# Side-chain replacements in a minibinder against ribosomal protein L27e

Target, ribosomal protein L27e from Parabasalia: MSAQKTLIQPGRLVILLNGRHAGKKGIVLAVYNEPTEARKYPHCVVLGIEKAPKKLTKDMPQETLVKRTQVKCFLKTVNFNHVLLTRHVVKPDDDLFNKIKPDTVVASMQDAAEKKAQLEATAKVLRQKYLNNKLPWLFKPLQF

Starting minibinder, 75 residues: DRRRRFRRIMRIFLALFEQDEADDEQLDQFYRMMAPYLDPDQREELRRRLEALRRDPEDEDAFEALKRFLEAASA

The site centred on target strand residues I15, L84 and L85, together with loops bearing L17, L142 and F144. Binder helix 1 lay against target I15, L17, L142 and F144, the following loop met target R87, and helix 2 reached target L84, L85 and the N-terminal segment.

All structures and binding effects were computed rather than measured, and may be mistaken. Each mutant was built on and compared with the baseline, the best design up to that point.

## The contact faces of helices 1 and 2

Carrying R to Y at position 5, R to F at 8, Q to Y at 26 and Q to L at 29, the binder was predicted to attach less firmly. In the baseline, binder R5 hydrogen-bonded to target N18, R8 rested against target A22, and both glutamines bonded to the backbone of target L85. The mutant could not be placed reliably. Loss of these polar contacts may have mattered, but no replacement could be singled out.

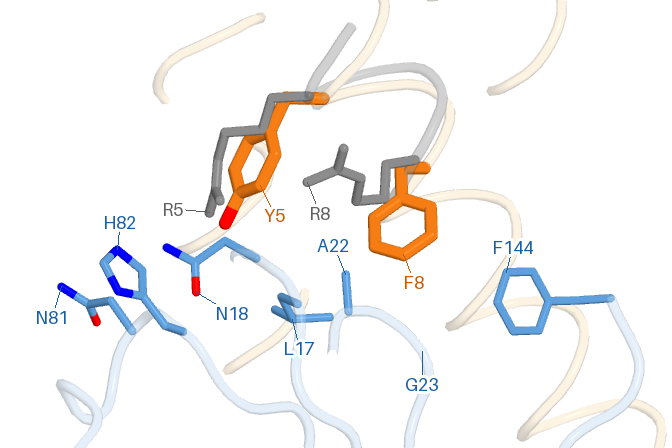
R to F at position 8 and R to Y at 5 near target L17, N18 and A22, with old side chains gray, new ones orange and target residues blue. Throughout, dashed lines are the polar contacts of just the one model drawn; the description keeps to bonds found in a majority of the models.

Replacing A with L at position 15, L with R at 16, D with N at 20 and E with Q at 25 was a predicted impairment. Binder A15 and L16 had lain against target F144 and I15, respectively, while D20 grazed target R87 and E25 hydrogen-bonded to target T6. No dependable arrangement emerged for the mutant. Placing a charged arginine beside hydrophobic target I15 was one plausible cause.

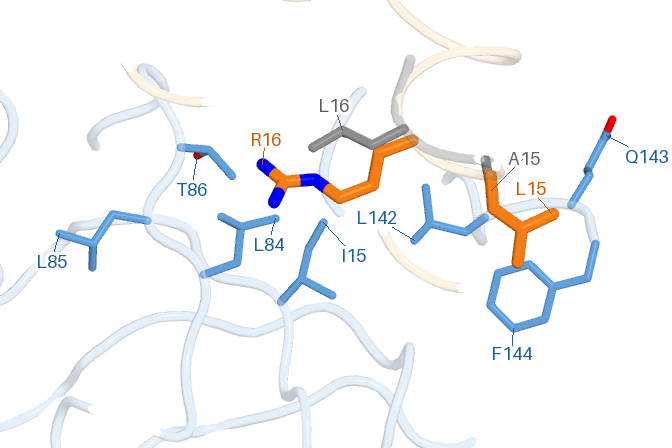
L to R at position 16 and A to L at 15, overlaid on the baseline pose near target I15, L84 and F144.

The mutant with L to A at position 16 was predicted to bind far more strongly, and became the baseline. Leucine had packed against target I15, whereas alanine only skimmed target I15, L84 and L142. Binder Q19 gained hydrogen bonds to target K25 and the P141 backbone, plus contact with K140, while binder E21 lost its hold on target W137 and a backbone hydrogen bond with R87. The smaller side chain may have relieved crowding and let helix 1 settle differently.

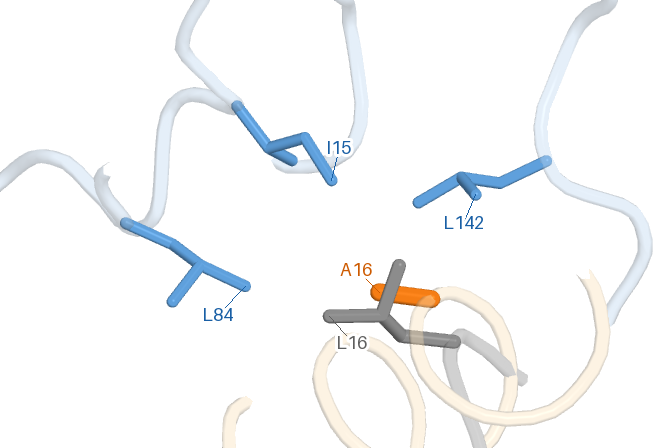
L to A at position 16 beside target I15, L84 and L142.

The sequence containing R to P at position 8, I to L at 12, A to T at 15 and E to D at 25 was modelled as binding far more loosely. Binder R8 had bonded to the backbone of target L17, I12 and A15 had shared target F144, and E25 had bonded to target T6. The mutant's placement was uncertain. Proline, which lacks a backbone amide hydrogen, may have disrupted helix 1, although its effect was not isolated.

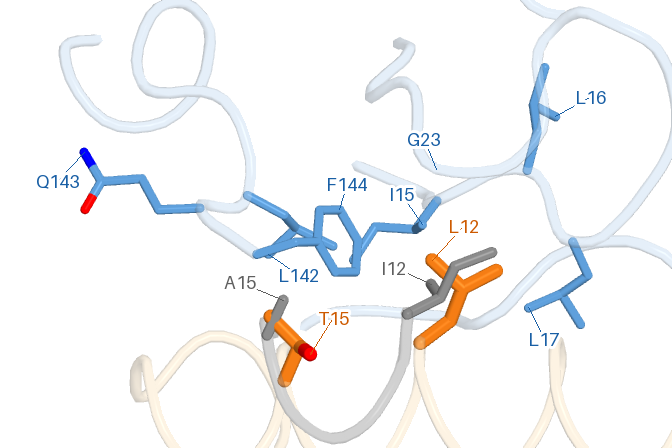
I to L at position 12 and A to T at 15 near target L17, G23, L142 and F144.

When Q to E at position 19, E to Q at 25, Q to Y at 26 and Q to E at 29 were introduced, the predicted verdict was a large impairment. Binder Q19, Q26 and Q29 had hydrogen-bonded to the target backbone at P141, L85 and V83, respectively, and E25 to target T6. No convincing complex was obtained. Glutamate, unlike glutamine, cannot normally donate a hydrogen bond to a backbone carbonyl, which may have contributed.

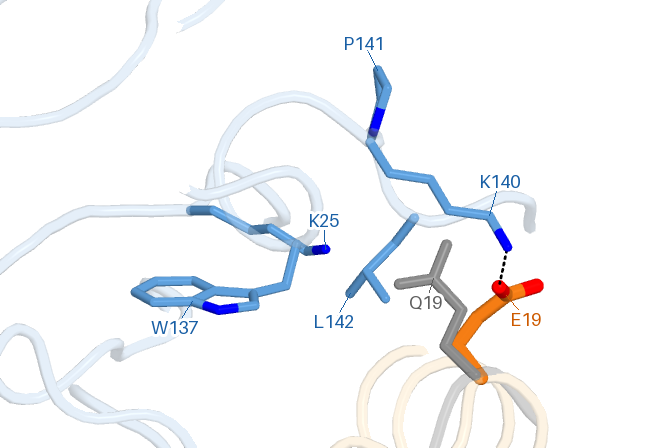
Q to E at position 19 near target K25, K140, P141 and L142.

With F to Y at position 13, A to M at 15, A to W at 16 and M to W at 33, the binder was expected to attach less firmly. Binder Y13 and W33 kept their predecessors' partners, including target L17, and M15 added target Q143. Binder W16 spread across target L13, I15, K25, L84, T86 and H88, while binder Q29 lost its packing against target L84. Broader contact thus brought no benefit, perhaps because bulk at position 16 restored crowding.

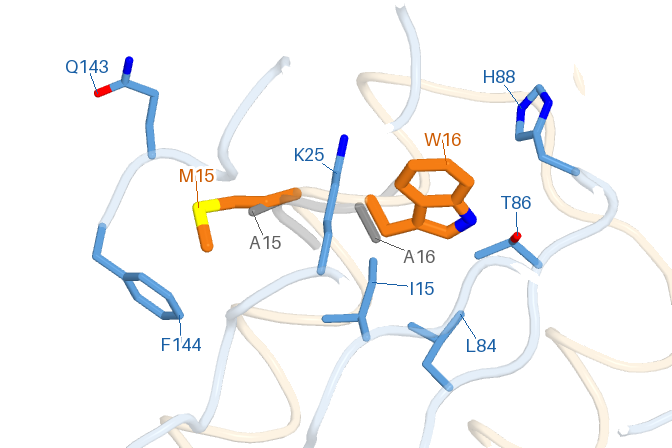
A to W at position 16 and A to M at 15 near target I15, K25, H88 and Q143.

## Helix 2 and the preceding loop

Q to S at position 29 was a computed impairment. Glutamine had bonded to the backbone of target V83 and leaned on L84, whereas serine bonded to target Q4. Binder E21 gained a salt bridge with target K25, but binder Q19 lost its packing against target L142. In this setting, serine seemed too short to hold the target strand.

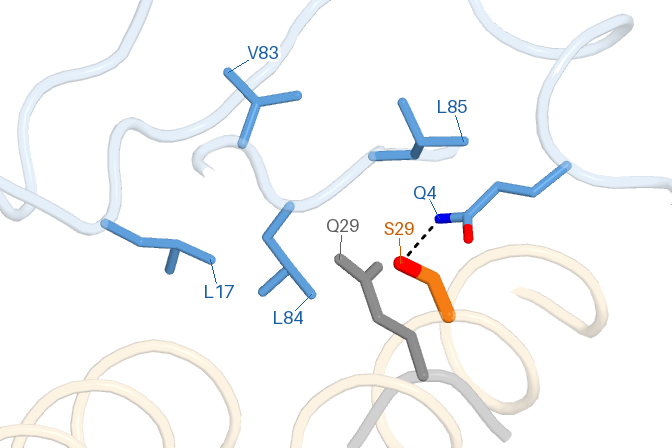
Q to S at position 29 near target Q4, V83 and L84.

The mutant with Q to M at position 26 was expected to bind much more strongly, and was carried forward. A hydrogen bond to the backbone of target L85 gave way to packing against target L84 and T86. Binder I12 also gained contact with target I15, and binder E21 formed a salt bridge with target K25. The flexible, nonpolar methionine apparently suited the surface around target L84 better than an amide did.

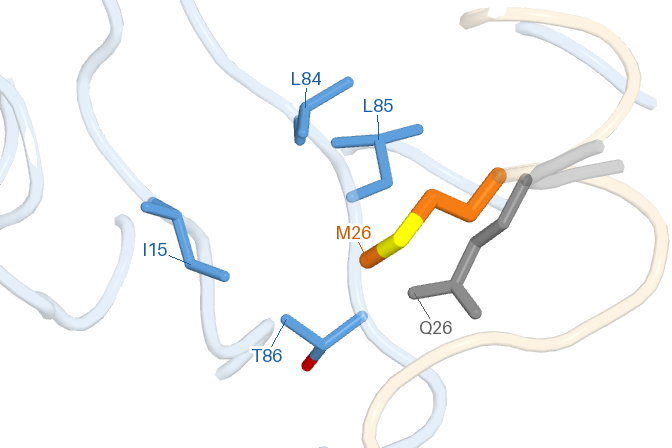
Q to M at position 26 beside target L84, L85 and T86.

The sequence containing A to I at position 22 was predicted to bind more loosely. Binder A22 had made a backbone hydrogen bond with target R87, but isoleucine found no lasting partner. Salt bridges from binder D20 to target R87 and from binder E21 to target K25 also disappeared, although binder E25 gained contacts near the target's N terminus. The β-branched residue may have altered the loop's shape.

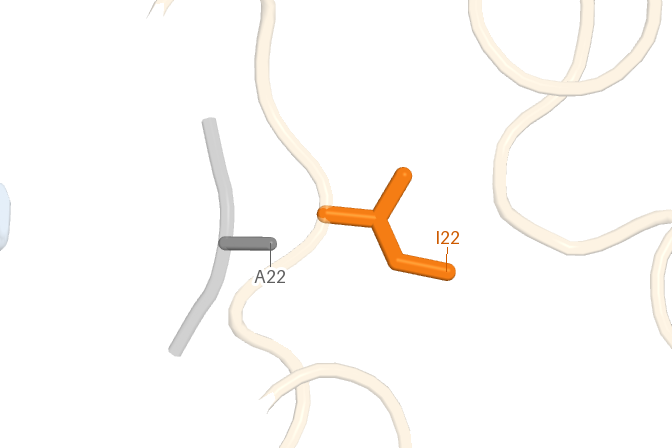
A to I at position 22, with the old binder overlaid on the new pose and no target residue near enough to draw.

When Q to S at position 29 was introduced into the baseline that now held M26, the computed verdict was a large impairment. Glutamine had bonded to the backbones of target V83 and L85 and packed against L84. Serine merely brushed target L84, again suggesting that shortening this side chain alone sacrificed a useful grip on the strand.

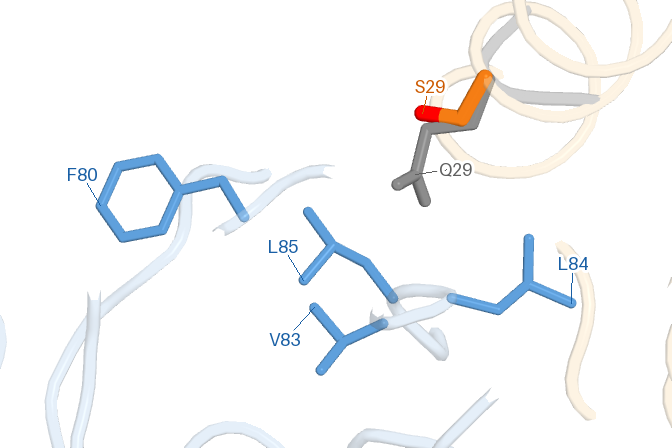
Q to S at position 29 near target V83, L84 and L85.

Carrying E to V at position 25, the binder was predicted to attach more firmly, and this mutant became the baseline. Glutamate had by then rested against target L7, whereas valine made only glancing contact with target L85. These contacts did not explain the gain, though removing a charge near target leucines may have helped.

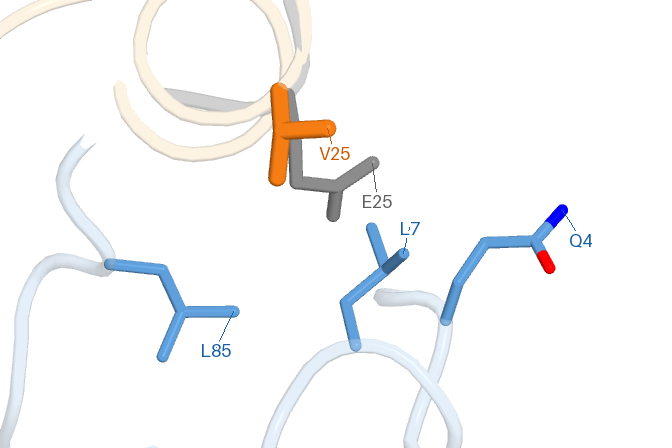
E to V at position 25 near target Q4, L7 and L85.

## The hydrophobic centre and its polar rim

Together, F to D at position 13, A to F at 16, E to N at 21 and R to V at 32 were predicted to be a severe impairment. Binder F13 and A16 had lightly touched hydrophobic target residues, E21 had formed a salt bridge with target K25, and R32 had no persistent partner. The mutant's binding mode was unresolved. A charge near target L84, bulk at position 16 and removal of the salt bridge were all possible causes.

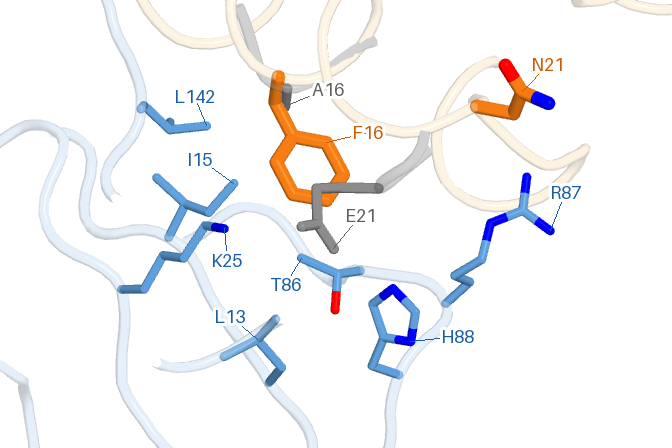
E to N at position 21 and A to F at 16, overlaid on the baseline pose near target I15, K25, R87 and H88.

The mutant with Q to S at position 29, R to E at 32, M to L at 33 and A to G at 65 was predicted to bind more strongly, and all four replacements were kept. Binder S29 gave up glutamine's contacts with target V83 and L84 but bonded to target Q4 and the L85 backbone. Unlike the arginine, binder E32 hydrogen-bonded to target S2 and the A3 backbone. Binder L33 retained target L17 and L84 and added Q4 and N81, while position 65 had no steady partner before or after. Since serine alone had been unfavorable, its new neighbours may have accommodated or outweighed it.

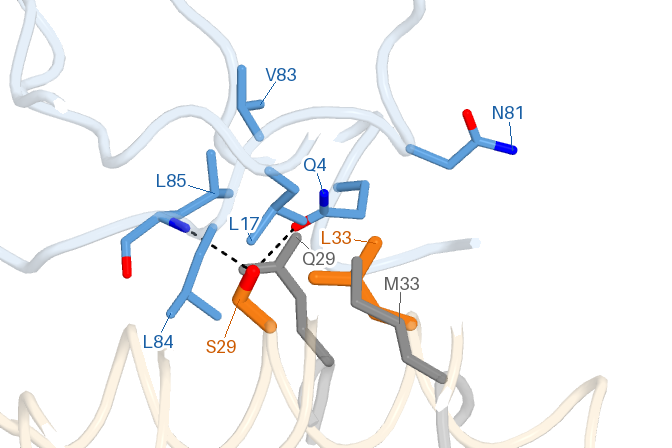
M to L at position 33 and Q to S at 29 near target Q4, L17, N81, L84 and L85.

The sequence containing E to P at position 21 was modelled as binding about as tightly, and was not adopted. Proline forfeited salt bridges with target K25 and K140, and binder Q19 lost target Q143. New packing of binder I12, F13 and A15 against target I15, L84 and F144, respectively, may have compensated.

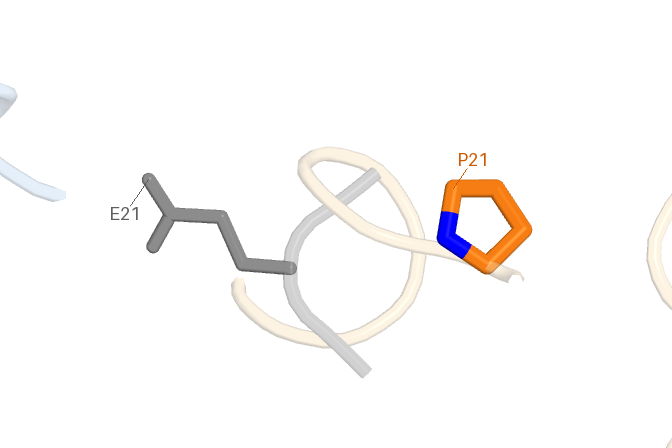
E to P at position 21, with the old binder overlaid on the new pose and no target residue within drawing range.

When R to E at position 5 was introduced, the predicted verdict was essentially no change, and the baseline stood. Arginine had hydrogen-bonded to target N18 and the N81 backbone, whereas glutamate made no consistent contact. Those bonds presumably contributed little, as is common where water competes for polar groups.

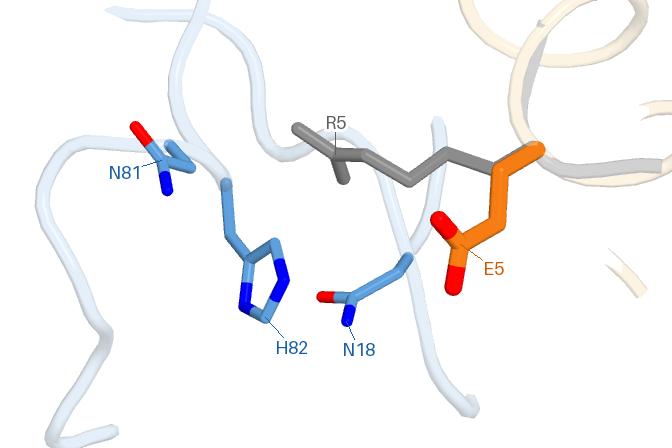
R to E at position 5 near target N18, N81 and H82.

Carrying I to A at position 12, F to T at 13, F to L at 30 and E to R at 32, the binder was expected to attach far less firmly. Binder I12 had covered target L17, A22, G23 and F144, of which alanine kept only F144. Positions 13 and 30 still just grazed target L84, and binder R32 bonded to target F80 and N81 instead of S2 and A3. Lost hydrophobic packing was a likely contributor, but could not be separated from the other changes.

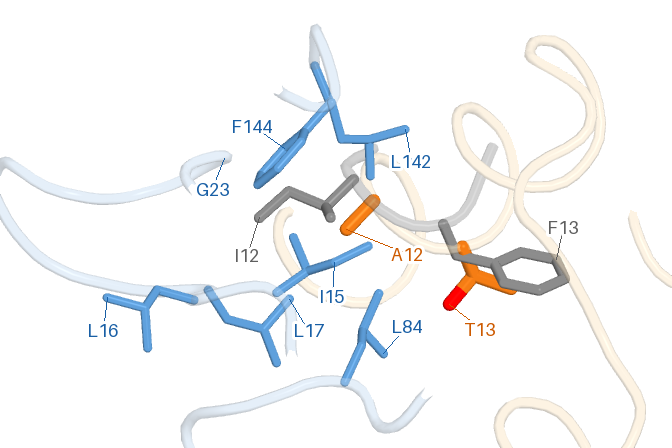
I to A at position 12 and F to T at 13 near target L17, G23, L84 and F144.

## The whole interface

The best design combined L to A at position 16, E to V at 25, Q to M at 26, Q to S at 29, R to E at 32, M to L at 33 and A to G at 65. It was predicted to bind far better than the starting design, with a confidently modelled interface.

Final sequence: DRRRRFRRIMRIFLAAFEQDEADDVMLDSFYELMAPYLDPDQREELRRRLEALRRDPEDEDAFEGLKRFLEAASA

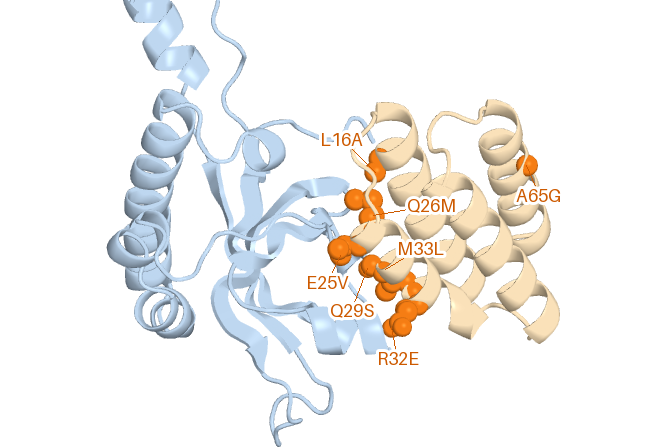
The final complex, with the target pale blue, the binder pale orange and side chains that differ from the start as orange spheres.

The predictions favored nonpolar side chains of suitable size at the centre of the site. The clearest preferences, each isolated by a single replacement, were a small alanine at binder position 16, methionine at 26 against target L84 and T86, and valine at 25, which finally lay against target L85, T86 and R87. Binder I12 and L33 covered target L17, and binder A15 met target L142. Around them, hydrogen bonds ran from binder R8, Q19, D23 and E32 to the target backbone, although their individual worth was not established. Position 29 favored a polar side chain that reached the target strand, with serine succeeding only in the design that also held V25, E32, L33 and G65.

The predictions disfavored isoleucine at binder position 22 and serine introduced alone at 29. They also disfavored combinations that put bulk or charge at 16, proline in helix 1, alanine at 12 or aspartate at 13. By contrast, the polar contacts of binder R5 or E21 could be given up with little expected change in binding.